The target was an SRPBCC family protein from Bacteroidota, or possibly a single domain of that protein.

Target sequence: MSNTNYFKELQIAVSPNVVFKVITTEIDKWWTVHSNVANKLNDRLTVRFGETTVKEMLITELEENQNLTWKVTKAFIDIKELSKKDEWVNTEIKWTIKATDKGSQINFVHIGLTSEFECYNACKGGWNFFLNSLKQYLETGKGNPYIPE

Its binding site ran along a helical stretch from N121 to Q136, which includes the aromatic residues F129 and F130. Beside this lay the strand residues F49 and T53, a loop carrying I79, K80 and E81, and the C-terminal segment from K142 to E149. The binder was a 65-residue helical minibinder that faced this surface mainly with its second and third helices.

Starting binder sequence: NSEDDDKEIRELIPELRELIEEGGDKLSPDLIEFARMVLRRAEKNEVNADQLYNVIEMLRDLLNR

Co-folded model of the target and the binder:
């Protein structure tokens, strides 16, 4: 087995259409307030954290309520310890949403984000935090997005 | 947050505070700002223990290189 892409499976107590709507139109409720709606093929999503950290994604695949792919086209991750600040560029973030008896299952894969990346531990920590934020928002109406001071 | 979660959060807050202090001049301002945001929310019972633990583990890894 080679290095494994970052992966998370989430069980969510709401239906796939709610999950899809939140991931595409309410990113500011769970990830960062410095974000925009991106809900159609070829839409661009820009997300910012702090003064300088930015990521831009293109929607390259979209099947309503089922599948969504973000292709990372620009990235600058301003962590002092990173000699490489753009490692997300050309990686892909894939969301798969399946109906379950109690709501939805989300399969989240960040293709290219492996332990070979310098940023892996920082980015794993970030995804762990914000995917938990997504689940909280979906299930309670309150998330933990990044909000600047 | 549940009562058990609230207890775990209270036990983890001092550790996060110490890591933020240790990291303040060693880690990037953006990362420290994020960690301070998480600390403030933990003090208001607005994050769960898993979220707090994840940030703590991230900071430990970056500081123990």

All structures and all changes in binding described here came from computation, and none was measured. Each mutant was compared with the parent sequence, meaning the best design up to that point. Substitutions always refer to the binder.

D25G left the modelled interaction about as strong as before. The aspartate, in the binder's first helix, had only grazed target K80, and the glycine made a backbone hydrogen bond to that residue. The side chain appeared to contribute little, and the starting design remained the parent sequence.

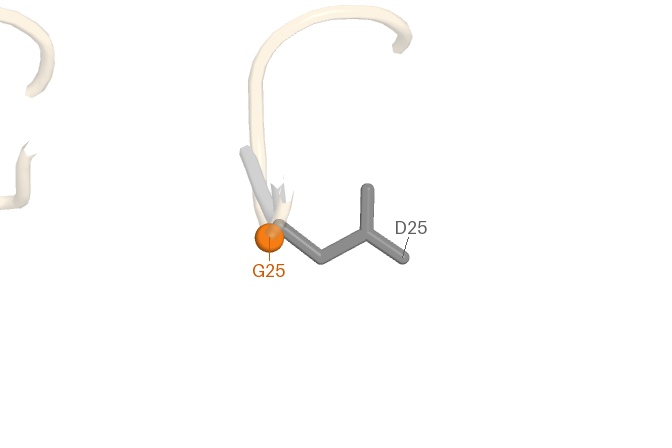
Close-up of D25G, with no target residue near enough to draw; in the close-ups the old side chain is gray, the new one orange and target residues blue. Throughout, dashed lines are the polar contacts of just the one model drawn; the text counts only contacts that most of the models share.

With F34Q, the modelled interaction became far weaker. Binder F34, in the second helix, had rested against target F129 and F130, and the mutant could not be placed on the target with confidence. Glutamine offers a polar amide where phenylalanine offers a broad nonpolar face, so the loss of aromatic packing was the likely cause. The phenylalanine was kept.

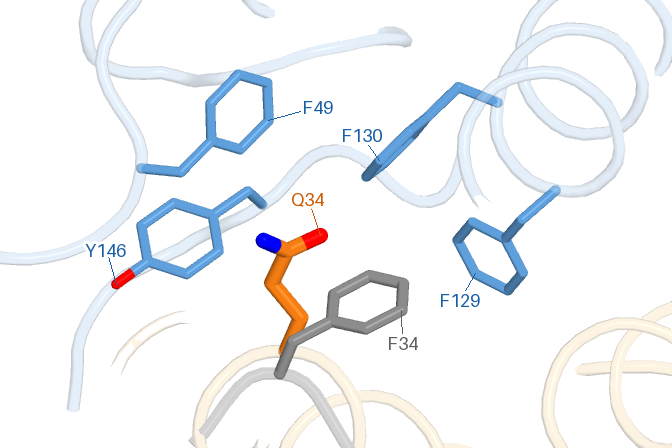
The F34Q substitution beside target F49, F129, F130 and Y146.

V55I made no appreciable difference to predicted binding. Binder V55, in the third helix, had touched target F129, whereas the larger isoleucine found no consistent partner. The contact of binder V47 with F129 also disappeared, as did a hydrogen bond from binder Q51 to its backbone. The contacts did not explain why these losses cost so little, and the substitution was not adopted.

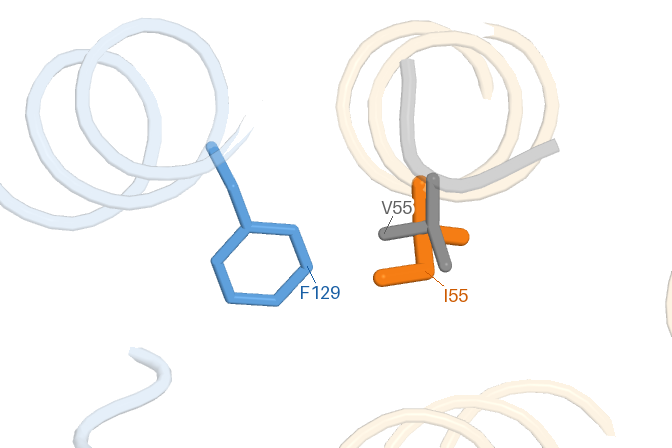
V55I shown with target F129.

Under L27A, the modelled interaction held roughly steady. The leucine, in the loop before the binder's second helix, had lain against target E81, which the alanine hardly reached. A nonpolar contact with a charged surface residue was probably worth little, and the parent sequence stayed as it was.

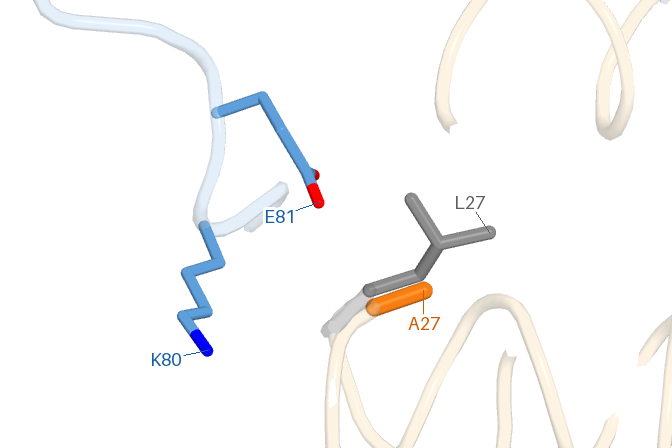
L27A with target K80 and E81.

D30R weakened the modelled interaction. Binder D30, near the start of the second helix, had touched target G50 and formed hydrogen bonds to T52 and the backbone of E51, but it also sat close to the like charge of target D78. Although reversing the charge might have relieved that repulsion, the arginine mutant gave no reliable bound arrangement. A long cationic side chain apparently did not suit this spot, and it was discarded.

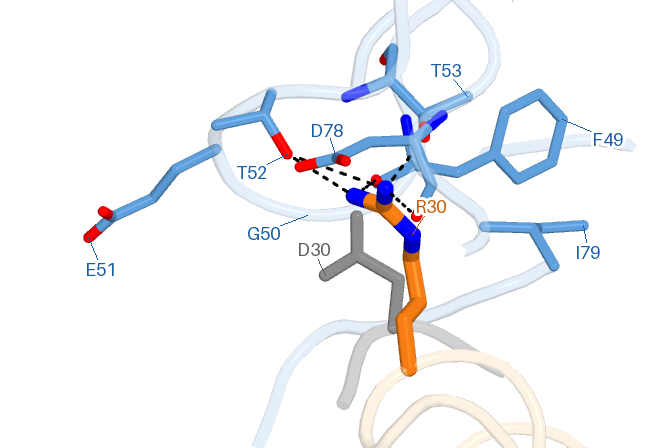
D30R among target F49, G50, E51, T52, T53, D78 and I79.

For R65I, predicted binding was essentially unchanged. Neither the arginine at the binder's C-terminus nor the isoleucine replacing it made a lasting contact with the target. A nonpolar side chain seemed to find nothing to engage there, so the arginine stayed.

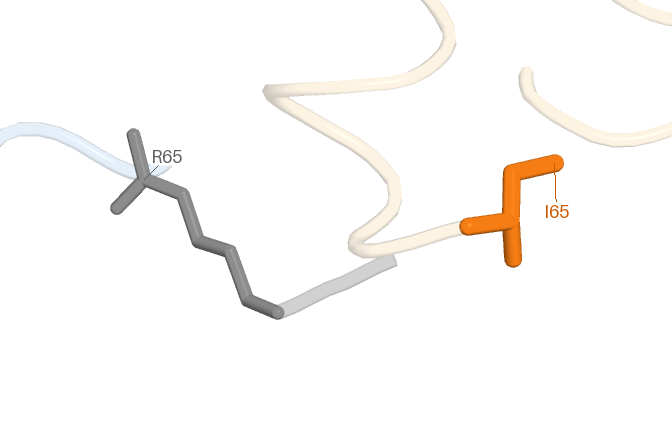
R65I, with the old binder superimposed on the new pose and no target residue near enough to draw.

R65K likewise left the modelled interaction at about its former strength. Lysine preserved the positive charge and, like arginine, had no regular partner on the target. Elsewhere, binder E33 was no longer close to the like-charged target E149, and binder E46 lost its packing against target K142. These shifts brought no net benefit, and the mutant was set aside.

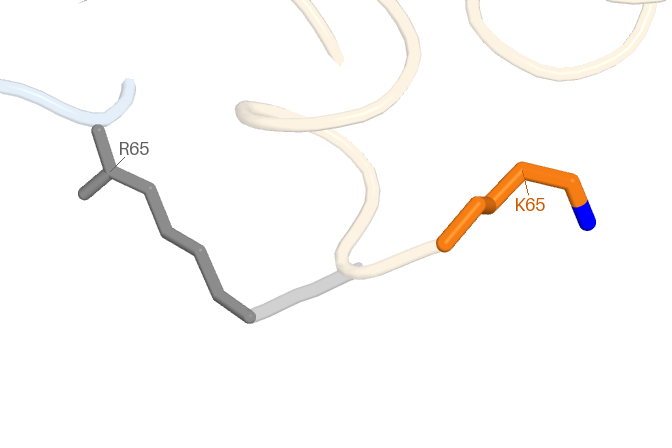
R65K, with the old binder overlaid on the new pose and no target residue within drawing range.

The modelled interaction grew weaker with Q51I. Binder Q51, in the third helix, had lain against target F129 and N132 while hydrogen bonding to Q136 and the backbone of F129. With isoleucine, the placement of the binder became uncertain. This side chain cannot form hydrogen bonds, and its branch close to the backbone may have kept it from following the glutamine's path across the target helix. It was not retained.

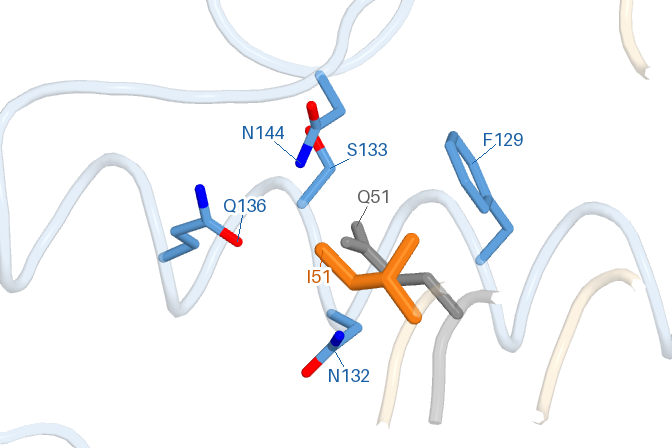
Q51I with target F129, N132, S133, Q136 and N144.

D30L made the modelled interaction far stronger. The aspartate's hydrogen bonds and its unfavorable proximity to target D78 gave way to leucine contacts with target F49, T53 and Y146. Nearby, binder S28 gained hydrogen bonds to target E81 and the backbone of K80. Farther off, binder D61 lost its hydrogen bond to target N121, and the like charges of binder E33 and target E149 were no longer close.

The result suggested that position 30 faced a largely nonpolar patch, where covering aromatic surface was worth more than the aspartate's hydrogen bonds. That would also account for the poor showing of arginine, which exchanged one charge for another. The D30L mutant became the parent sequence.

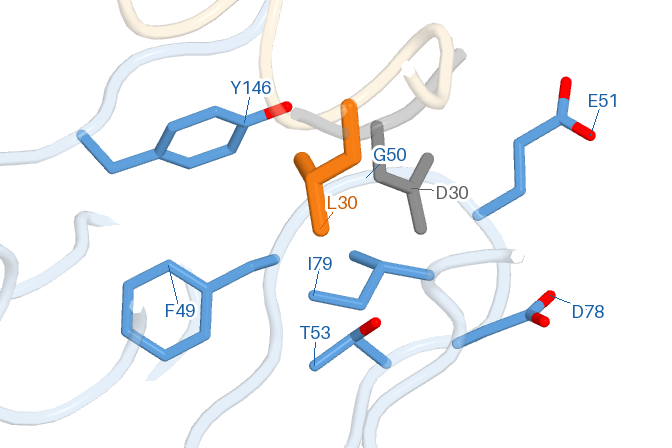
D30L among target F49, G50, E51, T53, D78, I79 and Y146.

On this background, Q51M strengthened the modelled interaction. Methionine gave up the glutamine's hydrogen bond to the backbone of target F129, but kept the packing with F129 and N132 and extended it to S133 and N144. Binder L30 also came into contact with target I79. Since isoleucine had done poorly here, albeit in the earlier parent sequence, nonpolar character alone seemed insufficient. Methionine is unbranched and flexible, like glutamine, and probably reached along the surface more easily. D30L+Q51M was carried forward.

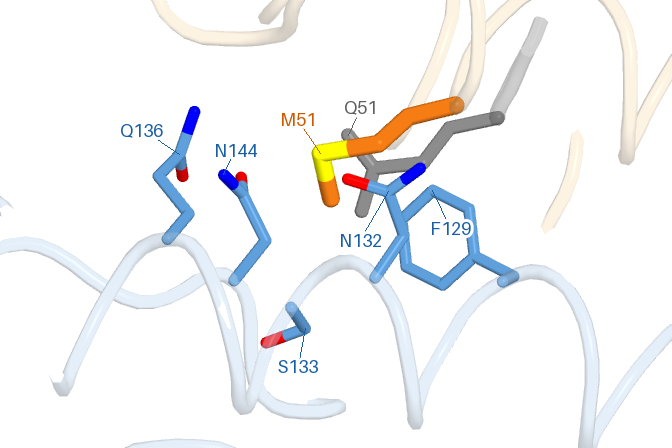
Q51M with target F129, N132, S133, Q136 and N144.

D25G, tried again in the new parent sequence, had no notable effect on predicted binding. This time both aspartate and glycine made the backbone hydrogen bond to target K80. Such a bond needs no particular side chain, which fitted the indifference seen on both backgrounds. D25 remained.

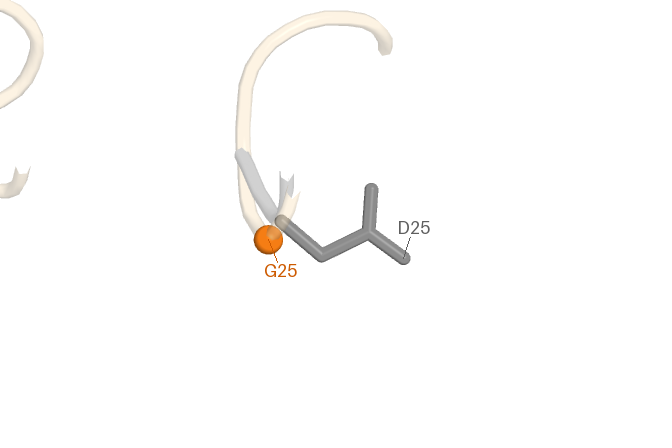
The repeated D25G substitution, with no target residue close enough to draw.

After M37R, the modelled interaction was neither clearly stronger nor clearly weaker. Binder M37, in the second helix, had leaned on target Y146, and the arginine lay against I147 instead. Binder M51 gained a contact with target Q136, and binder N54 replaced binder N48 as a hydrogen-bond partner of target N132. Binder R41 lost its bond to the backbone of target P145. The exchanges appeared to balance, and the methionine was kept.

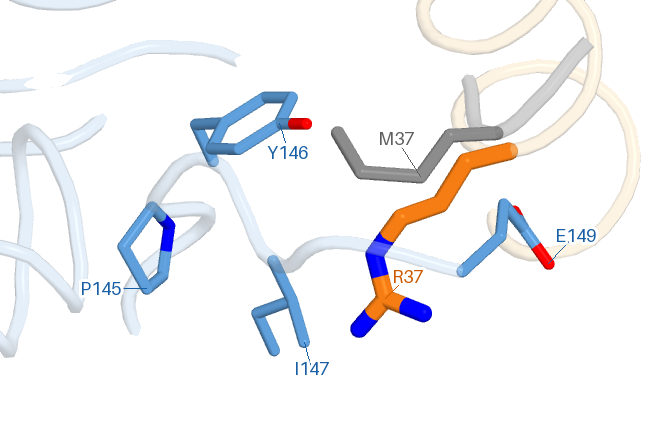
M37R beside target P145, Y146, I147 and E149.

R65Q gave a stronger modelled interaction. Where the terminal arginine had lacked a stable partner, glutamine formed a hydrogen bond to target N121. Binder L62 settled against target A122, binder M51 reached target Q136, and the bond to target N132 passed from binder N48 to N54.

The changes at M51, N48 and N54 had also accompanied M37R without benefit, so the new contacts at the binder's C-terminus were the more plausible source of the gain. A neutral amide can both donate and accept hydrogen bonds, making it a natural partner for asparagine. Isoleucine and lysine had made no such contact, although they were tried in an earlier parent sequence. D30L+Q51M+R65Q became the new parent sequence.

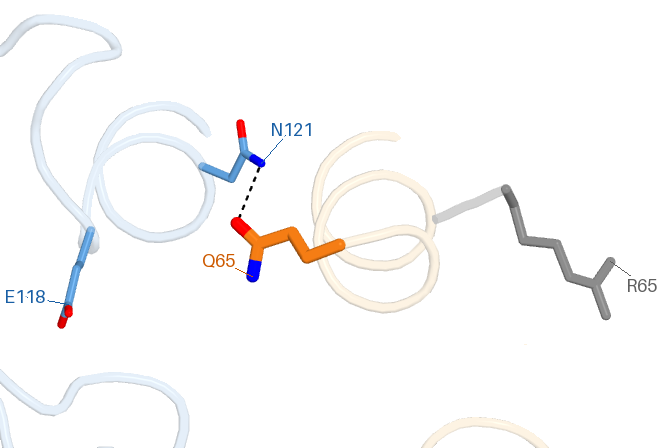
R65Q with target E118 and N121, the old binder superimposed on the new pose.

Predicted binding stayed much the same with K26L. Lysine and leucine, at the end of the binder's first helix, both only brushed target K80 and E81. The position seemed too peripheral for charge or nonpolar surface to matter, and the substitution was dropped.

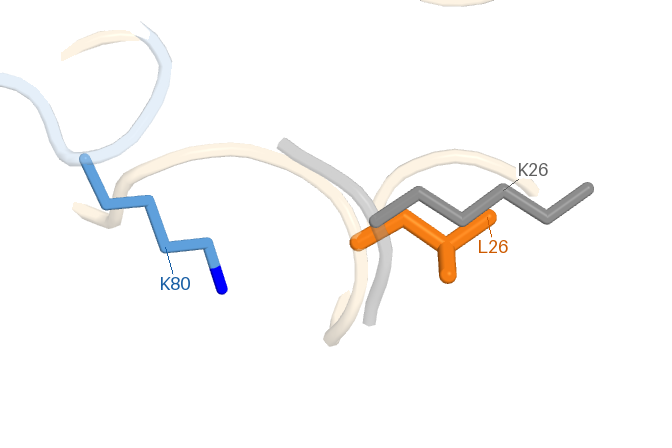
K26L with target K80.

L30E made the modelled interaction far weaker. The leucine's contacts with target F49, I79 and Y146 vanished, and the glutamate lay near the like charge of target D78. Binder D25 lost its hydrogen bond to target K80, and binder S28 lost bonds to K80 and E81. An acidic residue thus appeared to sacrifice the nonpolar packing, restore the repulsion seen with aspartate and loosen the neighboring loop. Leucine was retained.

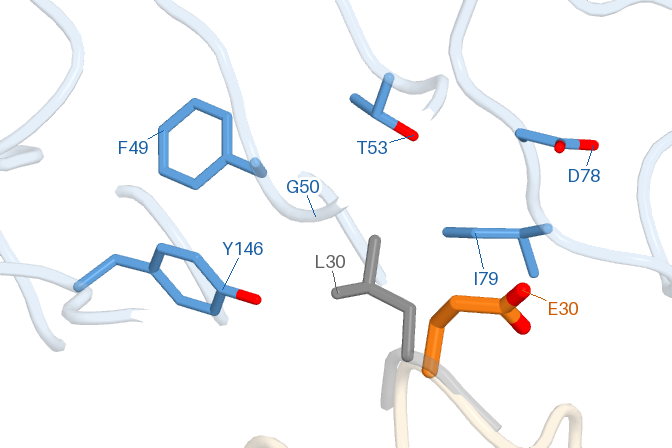
L30E among target F49, G50, T53, D78, I79 and Y146.

With L30M, the modelled interaction weakened, though less severely than with glutamate. Methionine still touched target F49 and I79 but no longer engaged Y146. The patch therefore seemed to select for shape as well as nonpolar character, with the forked end of leucine bridging its sides better than a linear chain did. The parent sequence was unchanged.

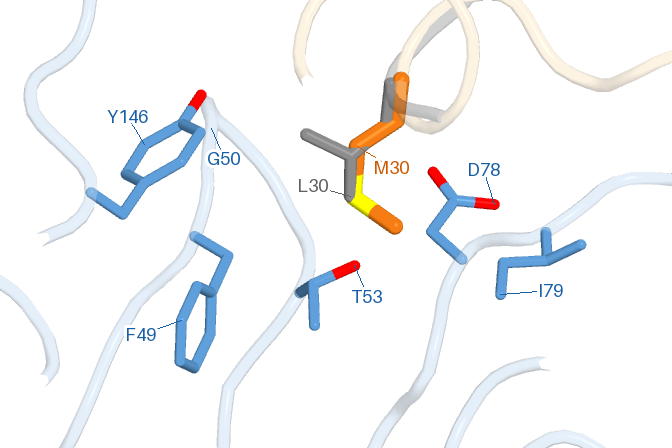
L30M among target F49, G50, T53, D78, I79 and Y146.

The best design overall was D30L+Q51M+R65Q. Its interface was modelled with confidence, and its predicted interaction was far stronger than that of the starting design.

Final binder sequence: NSEDDDKEIRELIPELRELIEEGGDKLSPLLIEFARMVLRRAEKNEVNADMLYNVIEMLRDLLNQ

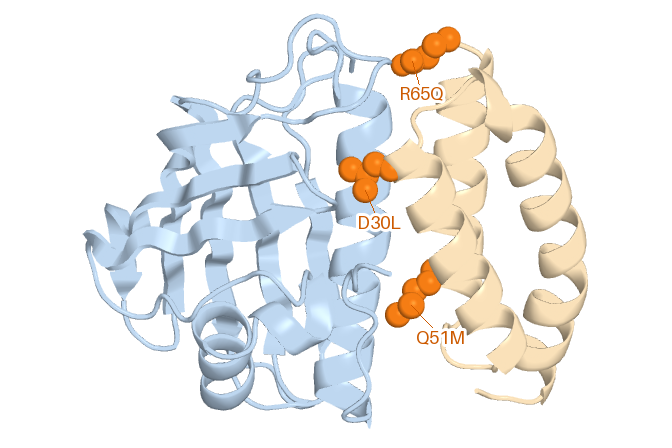
The whole final complex, with the target in pale blue, the binder in pale orange and the side chains that differ from the start as orange spheres.

Taken together, the predictions favored a nonpolar center on the binder: phenylalanine at position 34 against target F129 and F130, leucine at 30 among target F49, I79 and Y146, and a long, unbranched methionine at 51 reaching from target F129 toward N144. At the edge, they favored glutamine at 65, paired with target N121. The final model also held hydrogen bonds from binder S28 to target K80 and E81 and from binder R41 to target N144, along with salt bridges from binder R40, E46 and D61 to target E149, K142 and K124, respectively, though none of these binder residues was varied.

Binder positions 25, 26, 27, 37 and 55 tolerated the substitutions tried without gaining from them. The choices to avoid, according to the predictions, were a charge of either sign at 30, glutamine in place of the aromatic ring at 34, and the branched isoleucine at 51. Methionine at 30 also fell short of leucine, so nonpolar side chains were favored where their shape suited the target surface.